# Shaping a minibinder against an acyl-CoA thioesterase

The target is an acyl-CoA thioesterase from Betaproteobacteria, or possibly one domain of it. The site spans several strands and the helices beside them.

Target sequence: MSTPKLKHIYELMITFGDCDPAGIVFYPNFYRFIDRTFHDWLRVWGSHDALASRVDGLALGLIDSGAQFHHVVRDGDKLRIELYTTDWRNKTFKLEYRAFIEETLCLTAFEVRGLFQLFNGQVKAAEISALKKLIDP

Starting binder, 71 residues: SEEFERNLARQLKITAKYYSADEVIEILAGPIDFADAESLRKVIERLEAADGDYSELIAKLKAILAEKEAQ

The two are predicted to dock like this:
């Protein structure tokens, strides 16, 4: 069992358009925010596509995702999203996200991702040790 | 590349808002290790030009740069 390791911090301002009529963030938008956090992390290596290509991949594909909501988030809030890695397995790794307003934990979420490559004209999951050495040495 | 250098410098500054210089180095070890000597030098230059005091972080990055240049 590995302890989650913080890899990236993404900050954003919540605006009126992110919210439902009650003035609270419409929950699907949290998935957009964690996806932006993931891609902002990969910008350090250029882009998702650039990183995937460096390890002979088509994509760091999403296998599973989920979220728990702990505190409402409203128009004007400054949200800080922390990205962690926790579970490097043979063909998958896990991302955990924690979103805060100042010190208040608002959301926890996870993604499980794999590296997908082309083998003989078919897309298949690949071993991820090369990816791990590059982005989590 | 300039995009890589800009992005890493930005993330170093953001992370330094919340964590010590030693912790920042550990958190961002992947991108720092990935950077070649030229890119890391340019990232350091961006931190030196930035508003705020990053002196301890810069000192640690310069030590890493020296190791990269010795190879």
């Amino acid at each position: 069992m590995s302890t989650p390791k913080l890899k990236h911090i993404y900050e954003l301002m919540i605006t009126f358009g992110d919210c439902d009529p009650a003035g609270i963030v419409f929950y699907p938008n949290f998935y957009r925010f964690i996806d932006r956090t993931f891609h902002d992390w990969l910008r350090v290596w250029g882009s998702h596509d650039a990183l995937a290509s460096r390890v002979d991949g088509l994509a760091l594909g999403l296998i599973d995702s989920g979220a728990q909501f702990h505190h409402v988030v409203r128009d004007g809030d400054k949200l800080r999203i922390e990205l962690y890695t926790t579970d490097w397995r043979n063909k998958t790794f896990k991302l955990e996200y924690r979103a805060f307003i100042e010190e208040t934990l608002c959301l926890t979420a996870f993604e499980v991702r794999g590296l997908f490559q082309l083998f003989n004209g078919q897309v298949k999951a690949a071993e991820i040790s090369a990816l791990k050495k590059l982005i989590d040495p | 590349s300039e995009e890589f250098e800009r992005n890493l410098a930005r993330q170093l500054k953001i992370t330094a808002k919340y964590y010590s210089a030693d912790e920042v180095i550990e958190i961002l070890a992947g991108p720092i290790d990935f950077a070649d000597a030229e890119s890391l030098r340019k990232v350091i230059e961006r931190l030196e030009a930035a508003d705020g005091d990053y002196s301890e972080l810069i000192a640690k990055l310069k030590a890493i740069l020296a190791e990269k240049e010795a190879q």

Nothing here is measured: the structures are predicted, and each edit's effect is inferred from how the predicted interface is rated. Each step edits the parent sequence, the best binder so far, and its edits are carried forward only if they improve on it.

## Along the binder's helices

What does L8->F do in helix 1? The starting binder has no reliable placement on the target, so L8 has no known partner. The modelled interaction stays about the same. Placement remains uncertain, leaving no contacts to interpret.

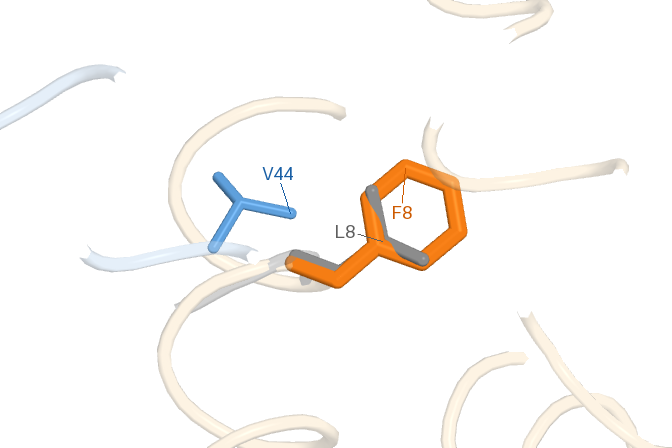
L8->F near target V44, with the old side chain gray, the new one orange and target residues blue. In every panel, a dashed line is a polar contact in that particular model; the text goes by what most predictions agree on, which may be fewer bonds.

What about K17->S, also in helix 1 and without an established partner? The modelled interaction gets weaker. A long, positive side chain is gone, but with the binder still unplaced, the cause is unclear.

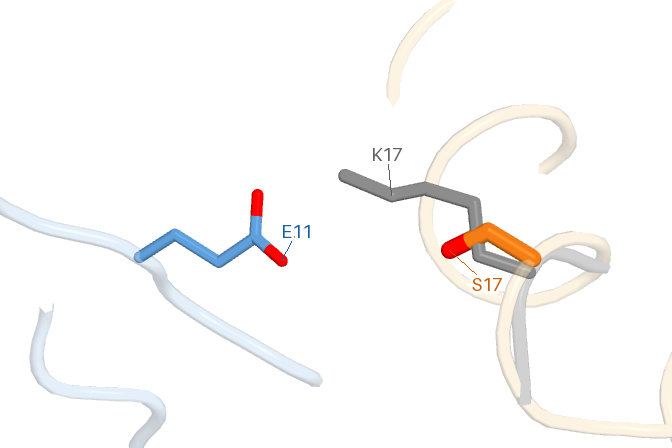
K17->S near target E11.

How do Q11->R in helix 1 and G30->A and P31->I in helix 2 fare together? None of the old residues has dependable contacts. This is expected to be a weaker binder. No settled pose appears, and no single edit can be blamed.

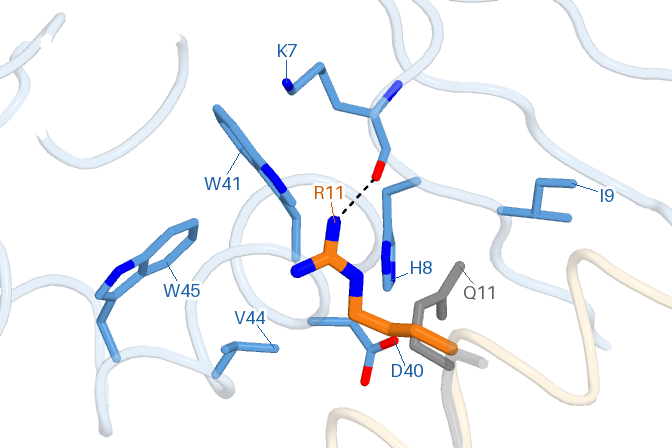
Q11->R among target H8, D40, W41 and V44.

## Around target V44, W45 and R54

What happens with F34->N in helix 2, where the ring has no known partner? The modelled interaction gets stronger, and the edit joins the parent sequence. The binder now has a credible pose, with N34 hydrogen-bonded to target R54. An amide oxygen can accept a bond from arginine as phenylalanine cannot, which may help fix the placement.

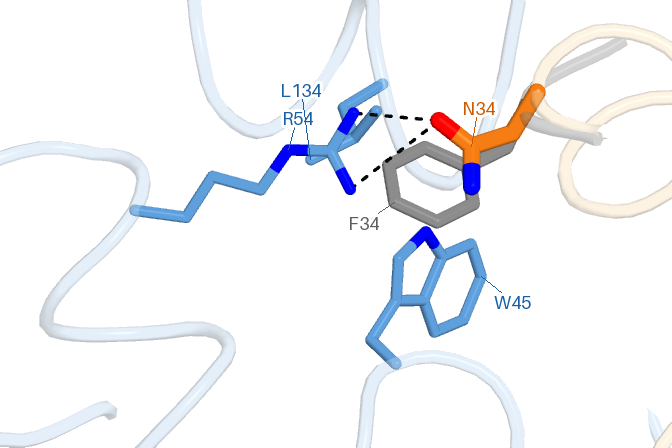
F34->N near target W45, R54 and L134.

What follows from E3->K and N7->D in helix 1, plus I27->M in helix 2? E3 grazes target G46, N7 rests on target R43 and V44 and bonds to R43's backbone, and I27 lies against target L6 and K7. The result is expected to be a stronger binder, so all three are kept.

K3 bonds to the backbone of target G46, while D7 keeps the packing but loses the bond. M27 keeps its packing and adds a backbone hydrogen bond to target K7. The new bonds may outweigh the like charges now close together, binder K3 by target R43 and binder K17 by target K78, but the credit cannot be divided.

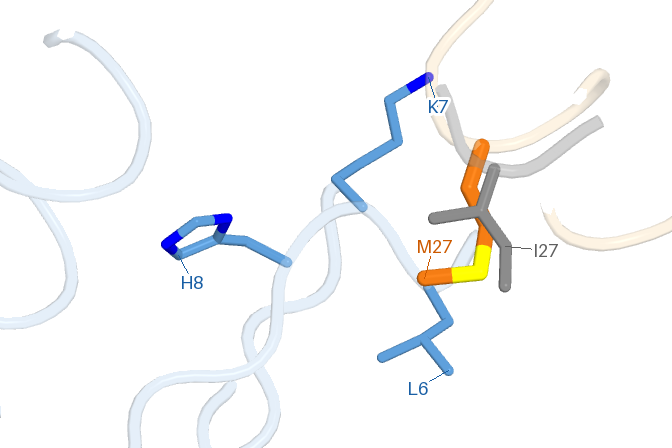
I27->M beside target L6, K7 and H8.

How does N34->G fare, given that N34 leans on target W45 and bonds to target R54? The modelled interaction gets weaker. Glycine holds neither contact, supporting the idea that the asparagine side chain itself contributes.

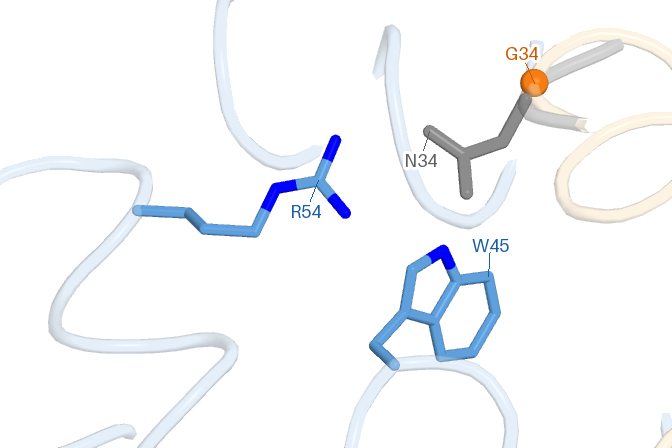
N34->G near target W45 and R54.

What do Q11->K, I14->V and T15->W do to helix 1? Q11 sits against target H8 and V44 and bonds to the backbone of target D40. I14 touches target I9 and E11, and T15 brushes I9. A much weaker binder is expected. The pose becomes unreliable, perhaps through a lost Q11 bond or crowding by tryptophan.

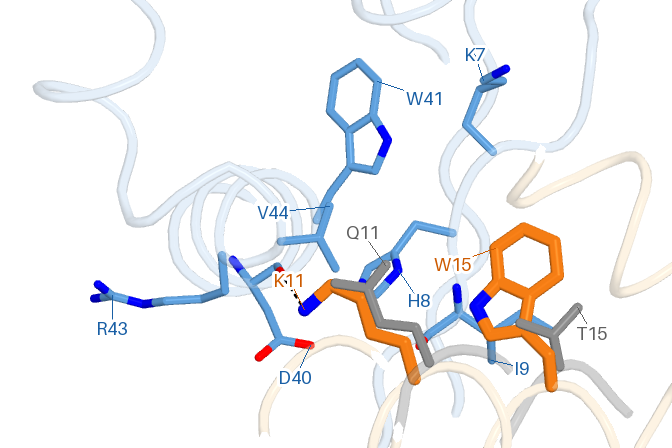
Q11->K and T15->W near target H8, I9, D40 and V44.

## The target's strands

What comes of Y19->R in the loop after helix 1? Y19 lies on target L6 and I9 and hydrogen-bonds to target E82. The modelled interaction gets much stronger, and R19 enters the parent sequence. It still touches L6 and forms a salt bridge with E82, while binder M27 picks up I9. Pairing that carboxylate with a positive charge is the likely benefit.

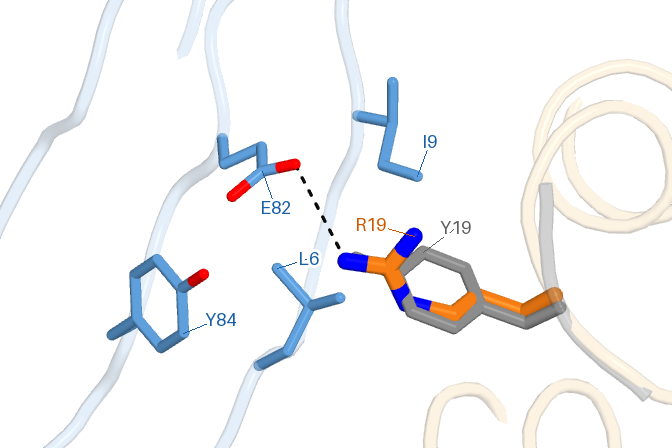
Y19->R among target L6, I9, E82 and Y84.

How does helix 1 respond to Q11->S, K17->R and Y18->N? Q11 touches target H8, D40 and V44, and K17 pairs with target E11 near target K78. Y18 covers target I9, E11 and R80 and bonds to E11. This variant is expected to be a far weaker binder. R17 keeps the salt bridge, but S11 has no lasting contact and N18 only skims E11 and R80. The shorter side chains probably cannot reach far enough.

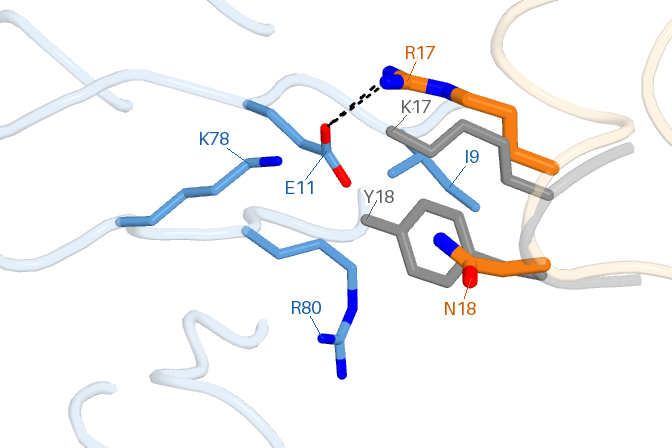
Y18->N and K17->R near target I9, E11, K78 and R80.

## Helix 2 and its neighbours

What is the effect of G30->F, P31->G and D33->T? G30 lightly touches target W45, L134 and P137, P31 nestles against target V44 and W45, and D33 grazes P137. The modelled interaction gets weaker. F30 takes over V44 and W45, G31 hardly reaches V44, and T33 has no regular partner. Binder I14 gains packing, but K3's bond, D7's contact with V44 and M27's backbone bond disappear, suggesting a shifted binder.

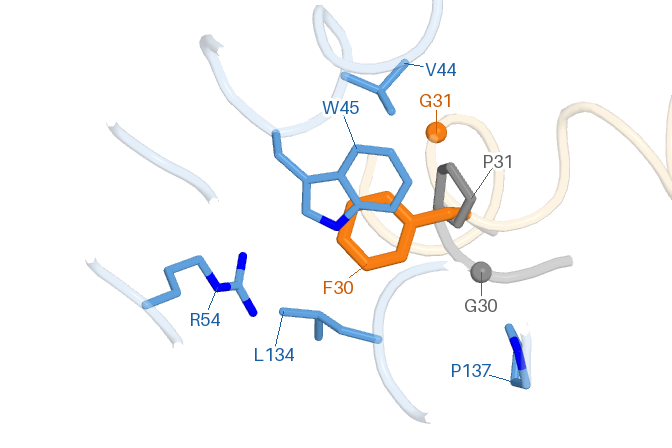
G30->F and P31->G near target V44, W45 and L134.

And G30->Y alone, at that lightly touching position? A weaker binder is expected. Y30 packs against target W45 and L134 and bonds to target R54, and binder I14 gains packing. However, binder D7 leaves V44, P31 leaves W45, and M27 loses its backbone bond. The ring seems to win local contacts by disturbing others.

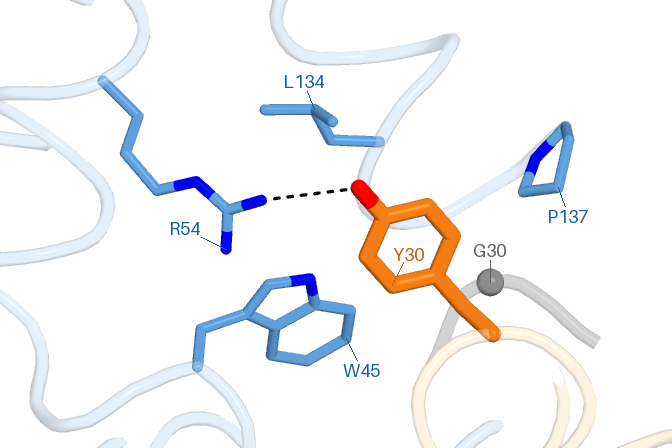
G30->Y among target W45, R54, L134 and P137.

What does E26->L change, when E26 only brushes target K7? The modelled interaction gets far weaker. L26 finds no steady partner, and the bonds from binder K3 and M27 vanish along with D7's packing on target V44. A lost attraction to K7 may matter, but so faint a contact does not explain the size of the drop.

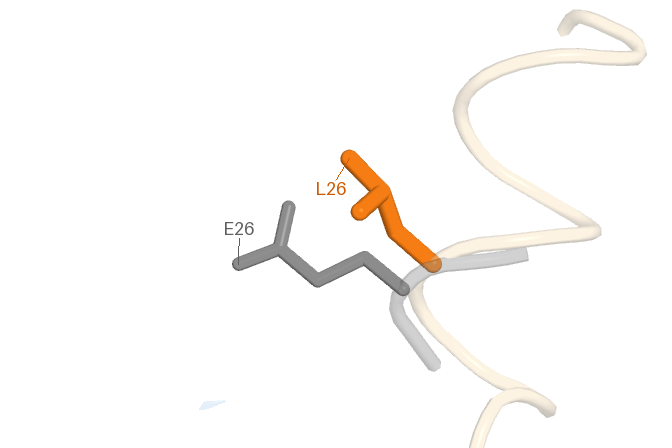
E26->L, with no target residue close enough to draw.

## Across the strand and helix patches

What happens with R19->W, where arginine touches target L6 and pairs with target E82? This is expected to be a much weaker binder. The model can no longer place it with confidence. Tryptophan cannot form the salt bridge, and its rigid bulk may fit poorly.

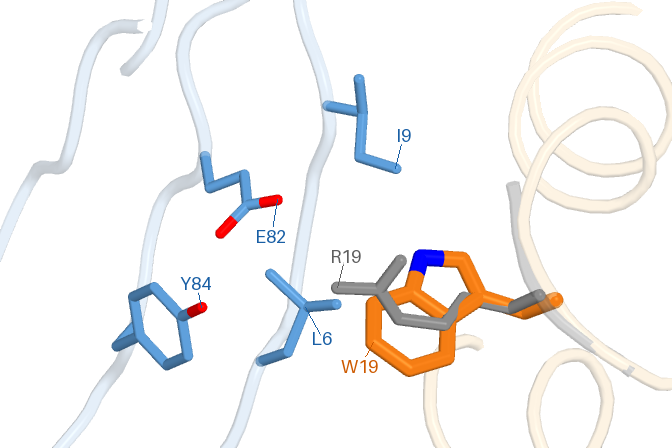
R19->W among target L6, I9, E82 and Y84.

How about A29->L in helix 2, where alanine just reaches target P137? The modelled interaction is essentially unchanged, so A29 stays. Leucine packs against P137, but this peripheral contact apparently adds little.

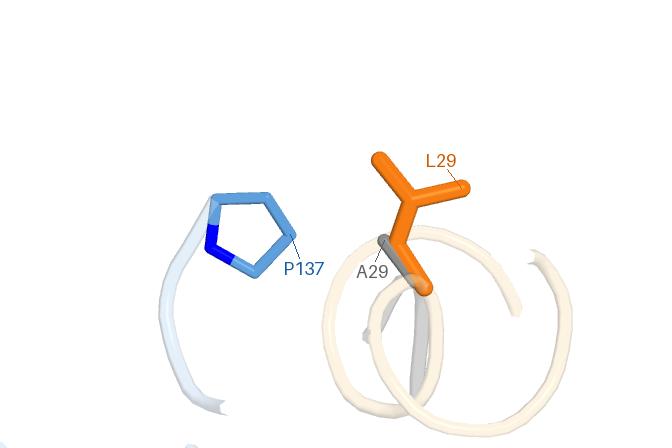
A29->L beside target P137.

What does M27->R do? M27 stretches along target L6, K7, H8 and I9, with a backbone bond to K7. The modelled interaction gets much weaker. R27 keeps that bond and the L6 packing and adds a bond to L6's backbone, but no longer packs on K7, H8 or I9. Binder Q11 and I14 also gain contacts. The patch probably suits a flexible, nonpolar chain better than a charged one.

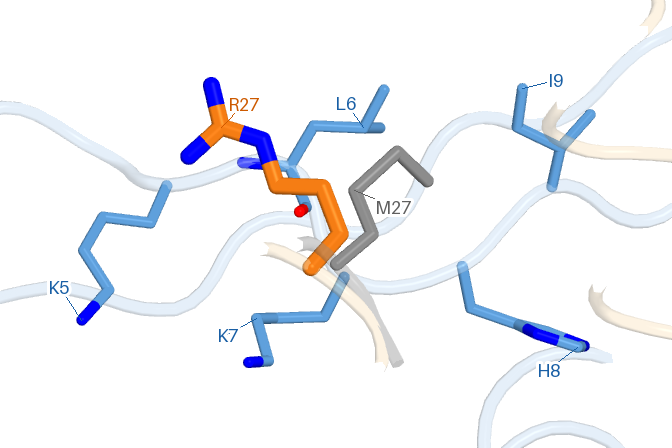
M27->R along target L6, K7, H8 and I9.

How do K3->W, Q11->N and R19->V work together? K3 bonds to target G46, Q11 touches target H8, D40 and V44, and R19 meets target L6 and E82. The prediction is a weaker binder. W3 has no stable contact, N11 only grazes H8 and V44, and V19 brushes L6. Each edit removes a polar link, so any could contribute.

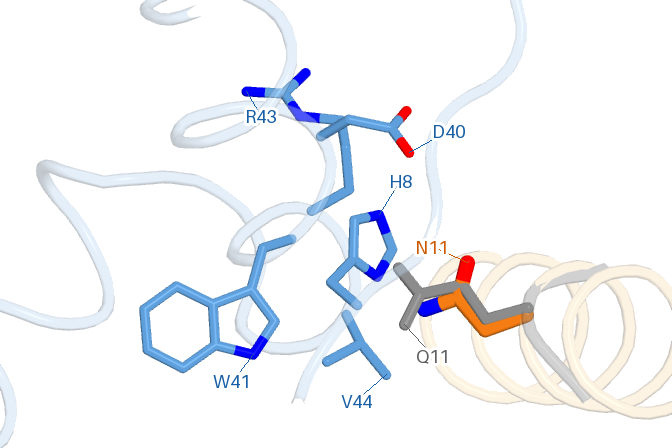
Q11->N near target H8, D40 and V44.

What results from K3->E, Y18->F and G30->L? K3 bonds to target G46, Y18 covers target I9, E11 and R80 while bonding to E11, and G30 skims target W45, L134 and P137. The modelled interaction gets far weaker. E3 loses its hold, F18 packs as before without the hydroxyl's bond, and L30 meets target I135 and P137. Binder D7, R19 and M27 also lose contacts, so the hydroxyl alone cannot be blamed.

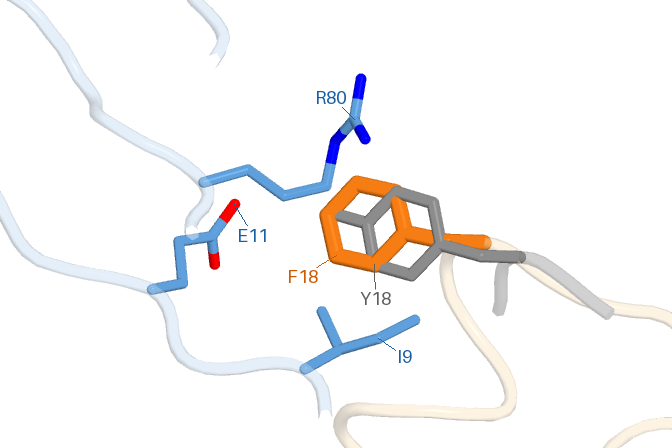
Y18->F against target I9, E11 and R80.

What about P31->Y, where proline fits against target V44 and W45? A far weaker binder is expected. Y31 keeps both partners and bonds to target W41, and binder I14 gains packing. Yet the Q11 and M27 bonds and D7's contact with V44 are lost. The larger ring plausibly pushes the binder out of position.

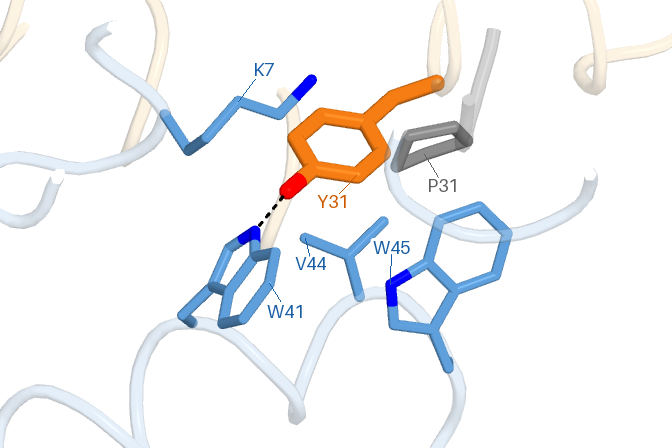
P31->Y near target W41, V44 and W45.

What does K3->Q do, given lysine's bond to the backbone of target G46? The modelled interaction holds about level, and K3 stays. Q3 bonds to the backbone of target R43 instead, suggesting that a neutral donor serves as well as a charged one.

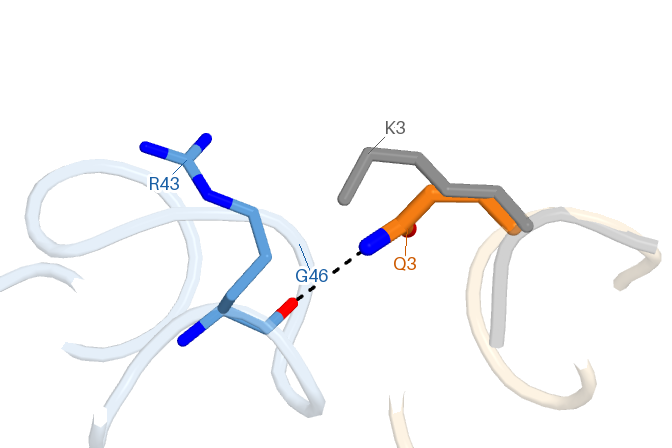
K3->Q near target R43 and G46.

## The whole interface

The best design carries E3->K, N7->D, Y19->R, I27->M and F34->N. It has a confidently modelled interface and is expected to be a far stronger binder than the start.

Final sequence: SEKFERDLARQLKITAKYRSADEVIEMLAGPIDNADAESLRKVIERLEAADGDYSELIAKLKAILAEKEAQ

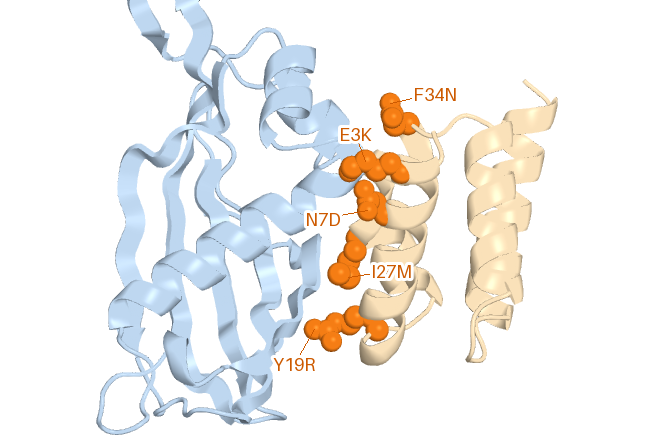
The final complex, with the target pale blue, the binder pale orange and changed side chains as orange spheres.

On the target's strands, the predictions favor arginine at binder position 19, paired with target E82, and a flexible nonpolar chain at 27 along target L6 to I9. Binder Y18 and K17 engage target E11, though Y18 is only ever changed alongside other residues.

On the target's helices, they favor a small amide at binder position 34 for target R54, compact residues at 30 and 31 beside target W45, and lysine or glutamine at 3 to bond with the backbone. Binder F4, D7 and Q11 pack around target V44, and binder R10 pairs with target D40. Q11 looks worth keeping, although no step tests it alone.

The predictions argue against bulky rings at binder positions 19, 30 and 31, arginine at 27, glycine at 34 and leucine in place of E26. They favor preserving the fit across both patches over adding contacts at one spot.